# Changing side chains on a minibinder for a Costars domain protein

The target is a Costars domain-containing protein from chytrid fungi (Chytridiomycetes), and the sequence here may be just one domain of it. The site combines helical surface with neighboring loops.

Target sequence: MTAAVTEEVKQLVQEIMRLGTKNSNGVWVVKFGVIVRDERCGDIFEALVGTLKAAKKRGVIDYKSELLLQNVHDDVDIILLTESPQQ

Starting binder, 64 residues: FEWFEKLSKEEKQVLKRRMLITLGIFRFTTRELKKKGFKEEHKIVSFYWNQFLAIYLVFFGNEQ

Computed backbone of the complex, before any changes:
Amino acid sequence: MTAAVTEEVKQLVQEIMRLGTKNSNGVWVVKFGVIVRDERCGDIFEALVGTLKAAKKRGVIDYKSELLLQNVHDDVDIILLTESPQQ
Amino acid sequence: FEWFEKLSKEEKQVLKRRMLITLGIFRFTTRELKKKGFKEEHKIVSFYWNQFLAIYLVFFGNEQ
Repeated sequence: MTAAVTEEVKQLVQEIMRLGTKNSNGVWVVKFGVIVRDERCGDIFEALVGTLKAAKKRGVIDYKSELLLQNVHDDVDIILLTESPQQ
Repeated sequence: FEWFEKLSKEEKQVLKRRMLITLGIFRFTTRELKKKGFKEEHKIVSFYWNQFLAIYLVFFGNEQ
């Protein structure tokens, strides 16, 4: 794991809170279709789906799909599990 | 993907190598388009790169 991936995960948390909404349990959620089309995220994340997978592996986010394809999985919820990723 | 699971170790290695070459081309192309300010072209190529990367990660993304 590299420091660049850790920084991308920290940035991802900020972008999820910017683009998403809190649900009734106070948890940030954003649709994959929203974050993947956001111009700012496109500038920040060279490989967004890779960053999402790394964040899920680290327990920072969760989503219920093995595959995230734009136009196919737009309605998949990206759920923020922690607002302060440690590392 | 059932067909992927039926591949031999050698066949999986060939697939991985071919996908990595393709990913390298997309990464280089997206970086050059962004660097040169071709925003619309960058968006188009980035779409395909992210789609291909997502597929690659399903097959090989558990490698750390």

On the target, acidic Glu39, Asp43 and Glu46 lead into a stretch from Ala47 to Lys53, while a loop presents Leu67, Leu68, Leu69 and Gln70. The binder meets the site with its second and third helices.

Every structure and outcome here is computed by a prediction model, with nothing measured at the bench. Each round changes the incumbent, the best design so far, and is compared with it.

## Serine at 54, tyrosine at 55

What happens with serine in place of Ala54, which rests on the target's Val49, and tyrosine in place of Ile55, which grazes its Leu67?

The design ranks better and becomes the incumbent. Ser54 hydrogen-bonds to the backbone of the target's Leu68, and Tyr55 lies across its Leu67 and Leu69. A small hydroxyl and a broad ring plausibly suit this loop's exposed backbone and greasy side chains, though either change could account for the gain.

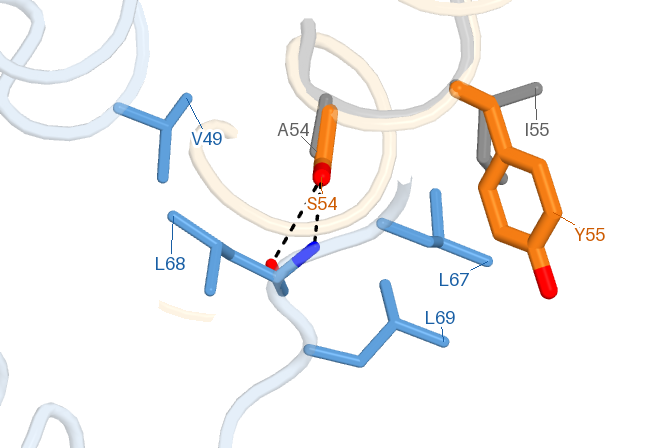
Ser54 and Tyr55 near the target's Leu67, Leu68 and Leu69, with old side chains gray, new ones orange and target residues blue. Throughout, dashed lines are the polar contacts of just the one model drawn; the text follows the consensus of the predictions, so the two can differ.

## Aspartate at 27, glutamate at 51

Arg27 leans on the target's Glu46, while Gln51 touches its Leu69 and hydrogen-bonds to its Gln70 backbone. How does the binder fare with aspartate in place of Arg27 and glutamate in place of Gln51?

It ranks far worse, and the model cannot place it reliably. Aspartate may repel the target's Glu46, and glutamate lacks glutamine's hydrogen-bond donor.

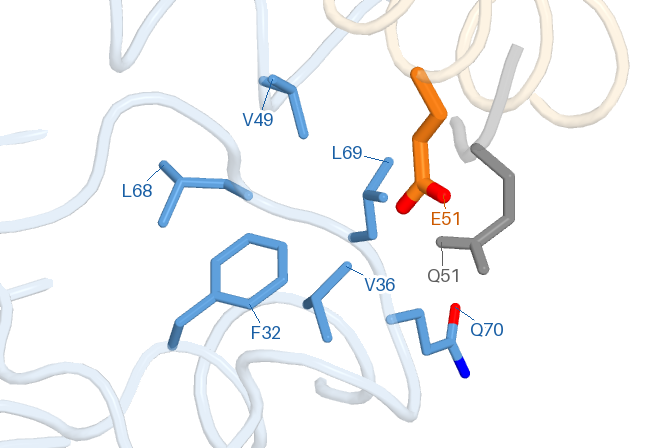
Glutamate in place of Gln51, near the target's Leu69 and Gln70.

## Glutamate at 54, isoleucine at 57

Ser54 bonds to the target's Leu68 backbone, and Leu57 sits against its Val49 and Lys53. What comes of glutamate in place of Ser54 and isoleucine in place of Leu57?

A large predicted loss follows, with no trustworthy arrangement to inspect. Glutamate may be too long and charged for serine's spot, but isoleucine's branching could also matter.

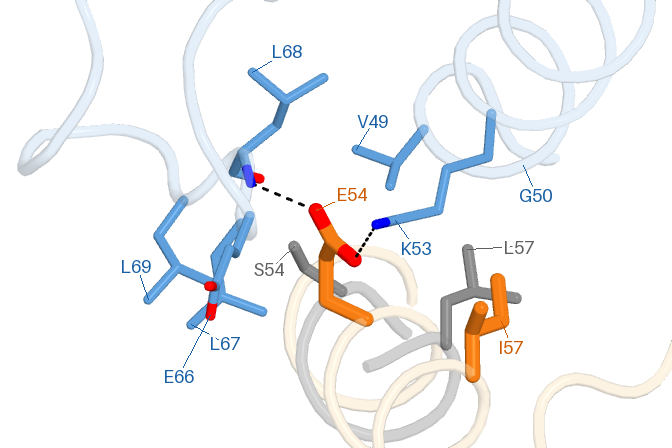
Glu54 and Ile57 near the target's Val49, Lys53 and Leu68.

## Tyrosine at 57

What about tyrosine in place of Leu57 alone, against the target's Val49 and Lys53?

This is a poorer predicted binder. The ring keeps both contacts and adds the target's Gly50, but the binder's Leu53 leaves the target's Val49, and its Asn62 loses a hydrogen bond to the target's Lys53. The extra bulk seems to displace its neighbors.

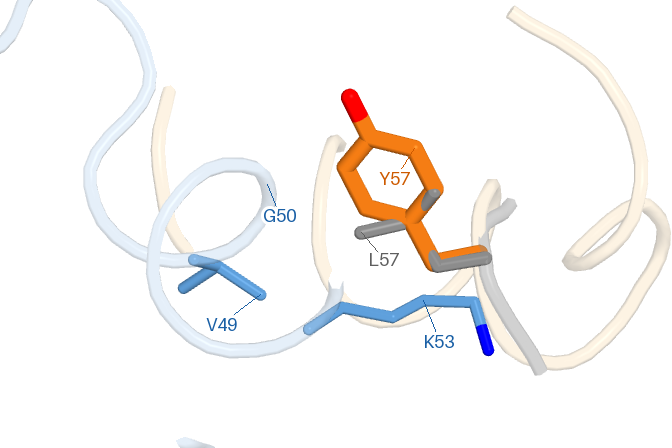
Tyrosine in place of Leu57, beside the target's Val49, Gly50 and Lys53.

## Alanine at 58

Val58 presses against the target's Leu67. What does alanine in place of Val58 do?

The change is computed to be favorable and is carried forward. Ala58 only brushes the target's Glu66 and Leu67, while the binder's Phe1 now reaches that leucine. A smaller side chain may let the binder settle more comfortably against the loop.

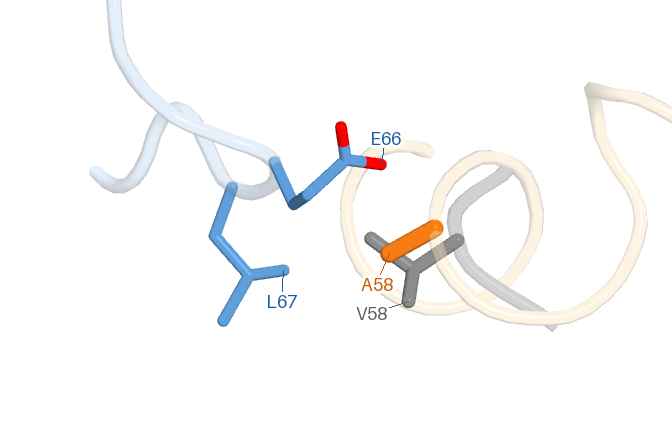
Alanine in place of Val58, by the target's Glu66 and Leu67.

## Glutamate at 27, aspartate at 50

Arg27 now just skims the target's Glu46, and Asn50 hydrogen-bonds to its Leu48 backbone. Where does glutamate in place of Arg27, with aspartate in place of Asn50, leave the design?

It ranks far worse, and its position on the target becomes uncertain. Both changes bring negative charge toward an acidic region, a likely source of repulsion.

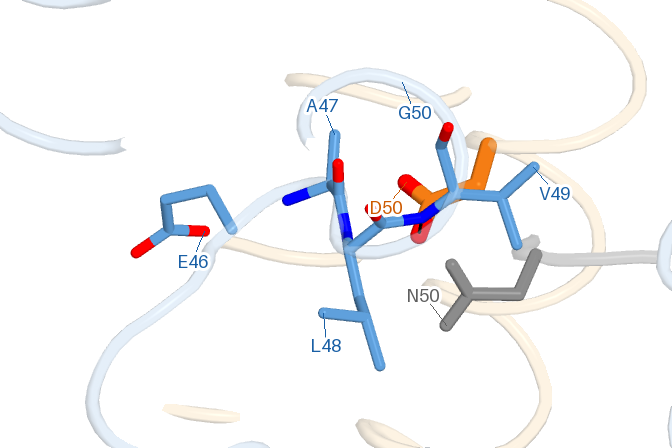
Aspartate in place of Asn50, near the target's Glu46 and Leu48.

## Aspartate at 50, methionine at 51

Asn50 and Gln51 bond to the target's backbone at Leu48 and Gln70 respectively, and Gln51 also touches its Leu69. What follows from aspartate in place of Asn50 and methionine in place of Gln51?

The result is a predicted loss. Met51 still meets the target's Leu69, but both backbone bonds vanish, and the binder's Leu53 slips off the target's Val49. A new salt bridge from the binder's Lys34 to the target's Asp43 apparently cannot compensate.

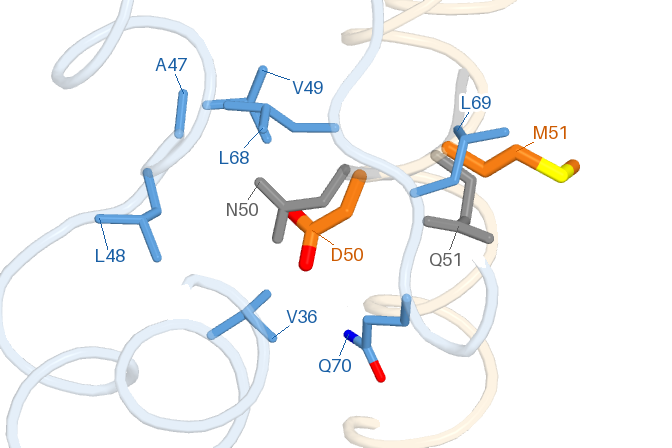
Asp50 and Met51 near the target's Leu48, Leu69 and Gln70.

## Proline at 21, phenylalanine at 49

Ile21 has no lasting contact with the target, whereas Trp49 covers its Ala47 and hydrogen-bonds to its Glu46 backbone. How do proline in place of Ile21 and phenylalanine in place of Trp49 work out?

They yield a better predicted binder, the new incumbent. Phe49 stays on the target's Ala47 without the hydrogen bond, and Pro21 remains off the interface. The binder's Lys34 and Asn50 nestle against the target's Asp43 and Val49 respectively, while its Leu53 loosens from the target's Ala47. The smaller ring may ease the fit, or proline may reshape the second helix.

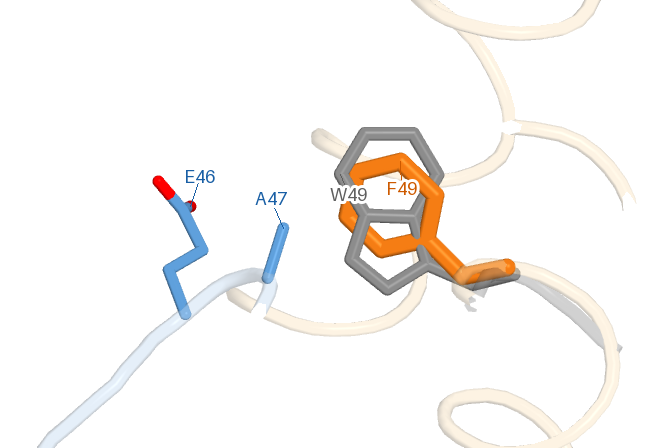
Phenylalanine in place of Trp49, by the target's Glu46 and Ala47.

## Tyrosine at 1, leucine at 47

Phe1 touches the target's Leu67, and Phe47 its Gln70. What is the effect of tyrosine in place of Phe1 and leucine in place of Phe47?

The pair is computed to be strongly unfavorable. Both new residues keep the same partners, so the contacts leave this drop unexplained.

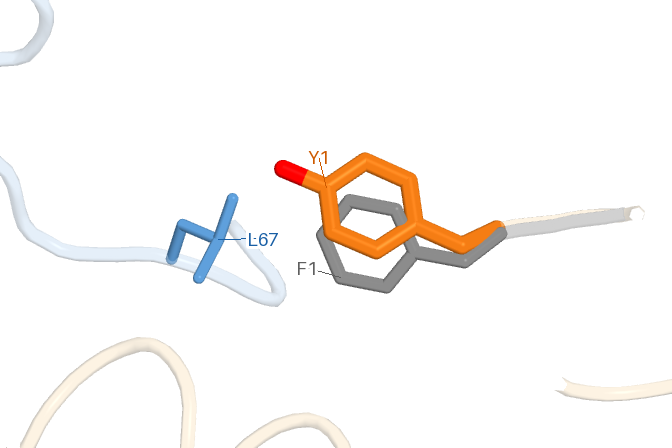
Tyrosine in place of Phe1, beside the target's Leu67.

## Methionine at 27, glutamate at 62

In this incumbent, Arg27 forms a salt bridge with the target's Glu46, and Asn62 hydrogen-bonds to its Lys53. What if we have methionine in place of Arg27 and glutamate in place of Asn62?

The design ranks worse. Met27 hardly reaches the target's Glu46, and Glu62 makes only glancing contact with its Lys57. Losing the salt bridge, the hydrogen bond or both probably explains it.

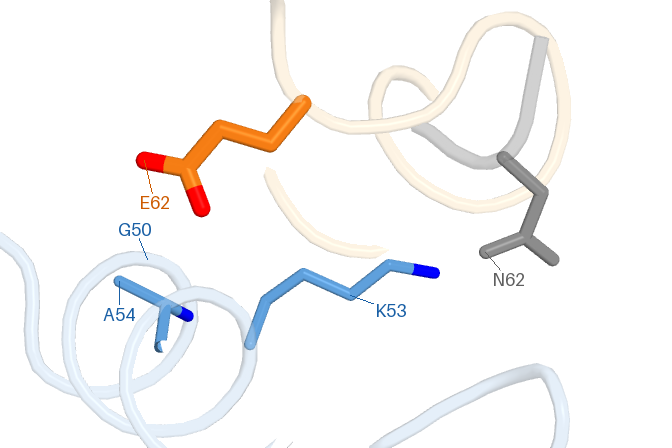
Glutamate in place of Asn62 near the target's Lys53, with the old binder overlaid on the new pose.

## Glutamate at 51, phenylalanine at 57

Gln51 engages the target's Leu69 and Gln70 backbone, and Leu57 rests on its Lys53. How does glutamate in place of Gln51 combine with phenylalanine in place of Leu57?

The predicted loss is large. Glu51 keeps the leucine contact but drops the backbone bond, and Phe57 spreads over the target's Gly50 and Lys53. The binder's Arg27 salt bridge and Asn62 hydrogen bond also disappear. As with tyrosine, a ring here may push neighbors away.

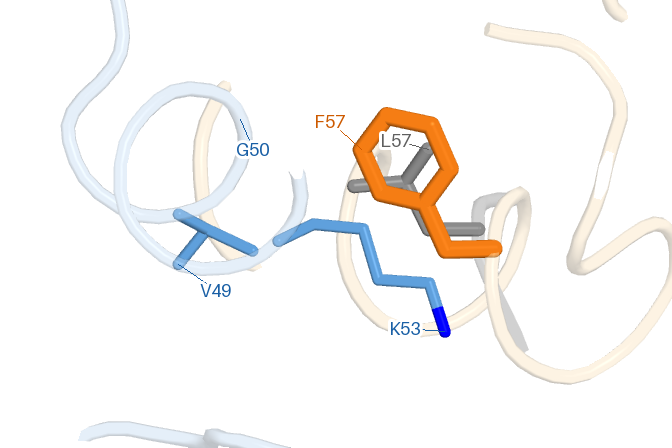
Phenylalanine in place of Leu57, near the target's Val49, Gly50 and Lys53.

## Methionine at 1, threonine at 46

Phe1 lies against the target's Leu67, while Ser46 makes no consistent contact. What do methionine in place of Phe1 and threonine in place of Ser46 bring?

They bring a predicted gain, and both are kept. Met1 has no regular partner, and Thr46 lightly touches the target's Glu46. A salt bridge appears between the binder's Lys43 and the target's Glu39, so the benefit may be indirect.

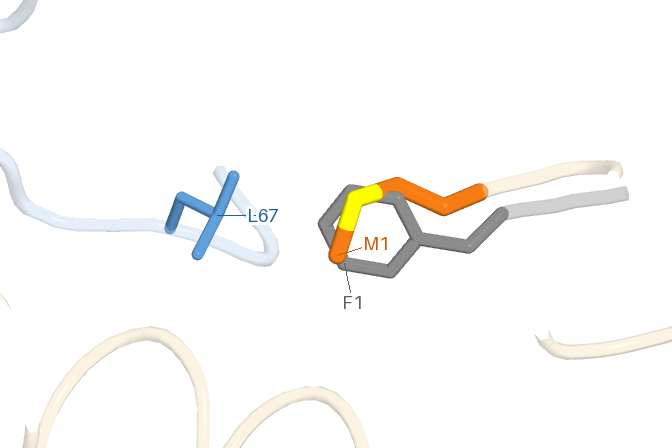
Methionine in place of Phe1, with the target's Leu67.

## Isoleucine at 50, leucine at 58

Asn50 now bonds to the target's backbone at Leu48 and Val49, and Ala58 sits on its Leu67. How does the design respond to isoleucine in place of Asn50 and leucine in place of Ala58?

It is a much poorer predicted binder. Ile50 meets the target's Ala47 and Val49, and Leu58 its Glu66 and Leu67, but the backbone bonds and the binder's Lys43 salt bridge are gone. Added greasy contact seems a poor substitute for those polar links.

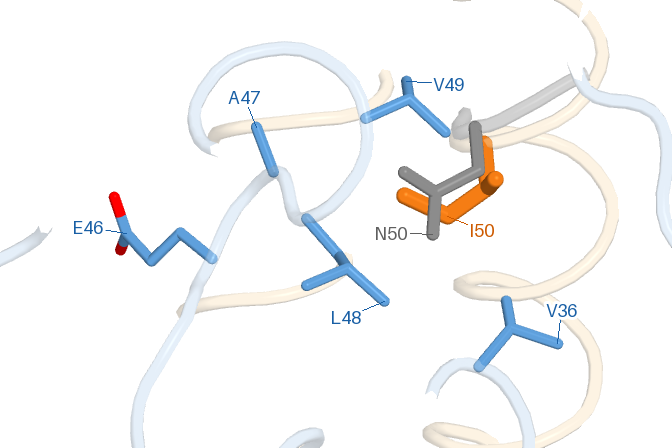
Isoleucine in place of Asn50, near the target's Ala47, Leu48 and Val49.

## Isoleucine at 46, leucine at 55

Thr46 grazes the target's Glu46, and Tyr55 spans its Leu67 and Leu69. What happens with isoleucine in place of Thr46 and leucine in place of Tyr55?

This version ranks worse. Ile46 finds the target's Gly42, while Leu55 holds its Leu67 but misses Leu69. The ring's wider reach may matter, though position 46 could share the blame.

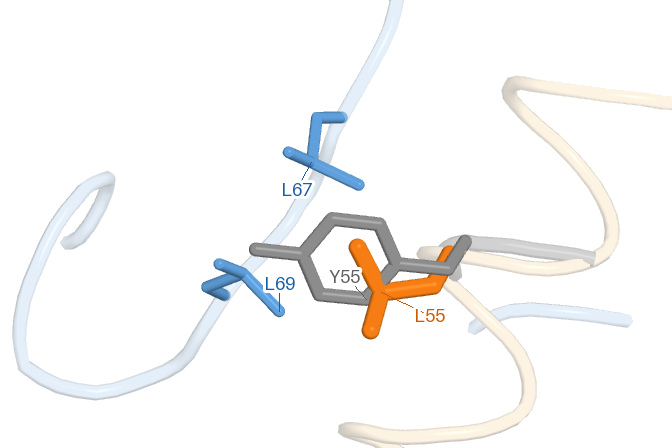
Leucine in place of Tyr55, by the target's Leu67 and Leu69.

## Glutamine at 50, lysine at 58

With Asn50 bonded to the target's Leu48 and Val49 backbone and Ala58 against its Leu67, what comes of glutamine in place of Asn50 and lysine in place of Ala58?

The combination is computed to be unfavorable. Gln50 preserves the backbone bonds and Lys58 lies along the target's Glu66 and Leu67, yet the binder's Lys43 loses its salt bridge. Either longer side chain might nudge the helix out of position.

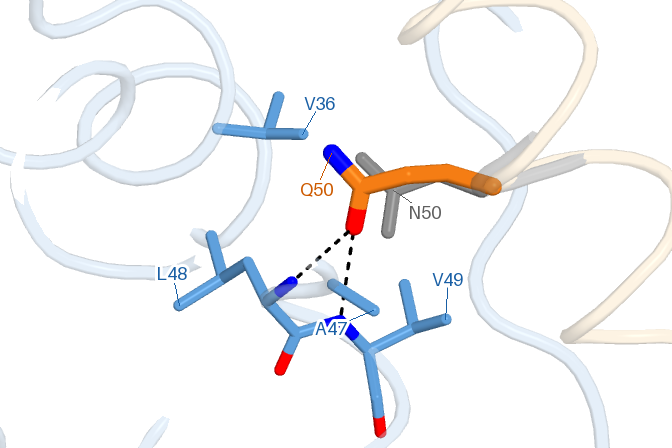
Glutamine in place of Asn50, near the target's Leu48 and Val49.

## Histidine at 1, phenylalanine at 53

Met1 has no steady partner, and Leu53 only brushes the target's Ala47 and Gly50. How do histidine in place of Met1 and phenylalanine in place of Leu53 fare?

The design ranks worse. His1 reaches the target's Leu67, and Phe53 covers its Ala47, Val49 and Gly50. Contact increases, so it offers no clear explanation.

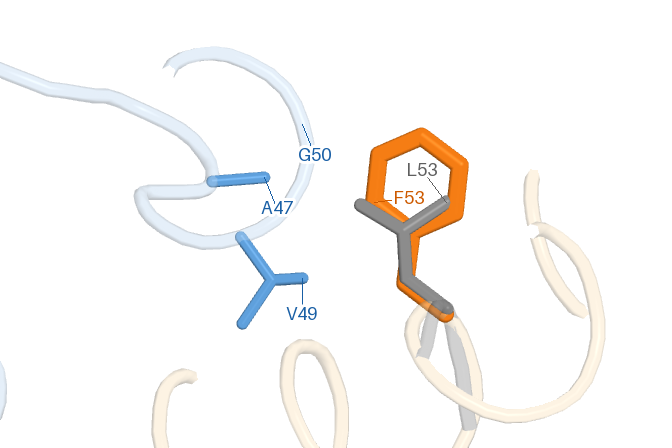
Phenylalanine in place of Leu53, over the target's Ala47, Val49 and Gly50.

## What this target wants from a binder

The best design carries Met1, Pro21, Thr46, Phe49, Ser54, Tyr55 and Ala58. It ranks far better than the start, and its interface is predicted with confidence.

Final sequence: MEWFEKLSKEEKQVLKRRMLPTLGIFRFTTRELKKKGFKEEHKIVTFYFNQFLSYYLAFFGNEQ

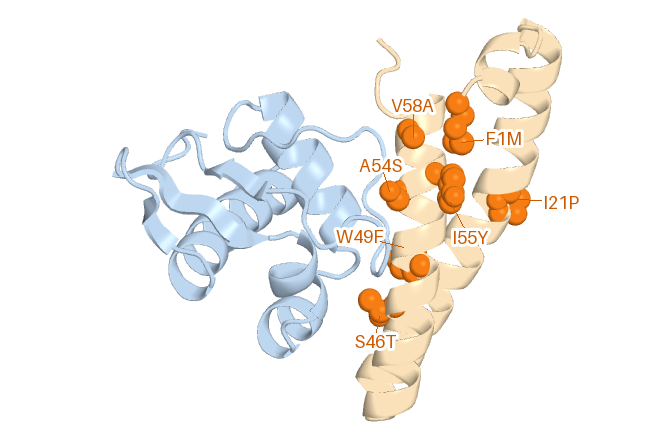
The final complex, with the target pale blue, the binder pale orange and side chains that differ from the start as orange spheres.

The predictions favor positive charge facing the target's acidic patch: the binder's Arg27 and Arg31 at Glu46, Lys34 at Asp43, and Lys43 at Glu39. They also favor neutral polar side chains that bond to the target's backbone, with the binder's Asn50 at Leu48 and Val49, Gln51 at Gln70, and Ser54 at Leu68. The binder's Asn62 adds a bond to the target's Lys53.

Around these, the preferred packing is selective. Rings at binder positions 47, 49 and 55 cover the target's Gln70, Ala47 and loop leucines respectively, while leucine suits position 57 and little alanine suits 58.

The predictions argue against acidic residues at binder positions 27, 50, 51 and 54, rings at 57, and bulk at 58. Only the tyrosine at 57 and the alanine at 58 are tested alone, so the other lessons are more tentative. Extra contact is not enough here, especially when it costs a hydrogen bond or salt bridge.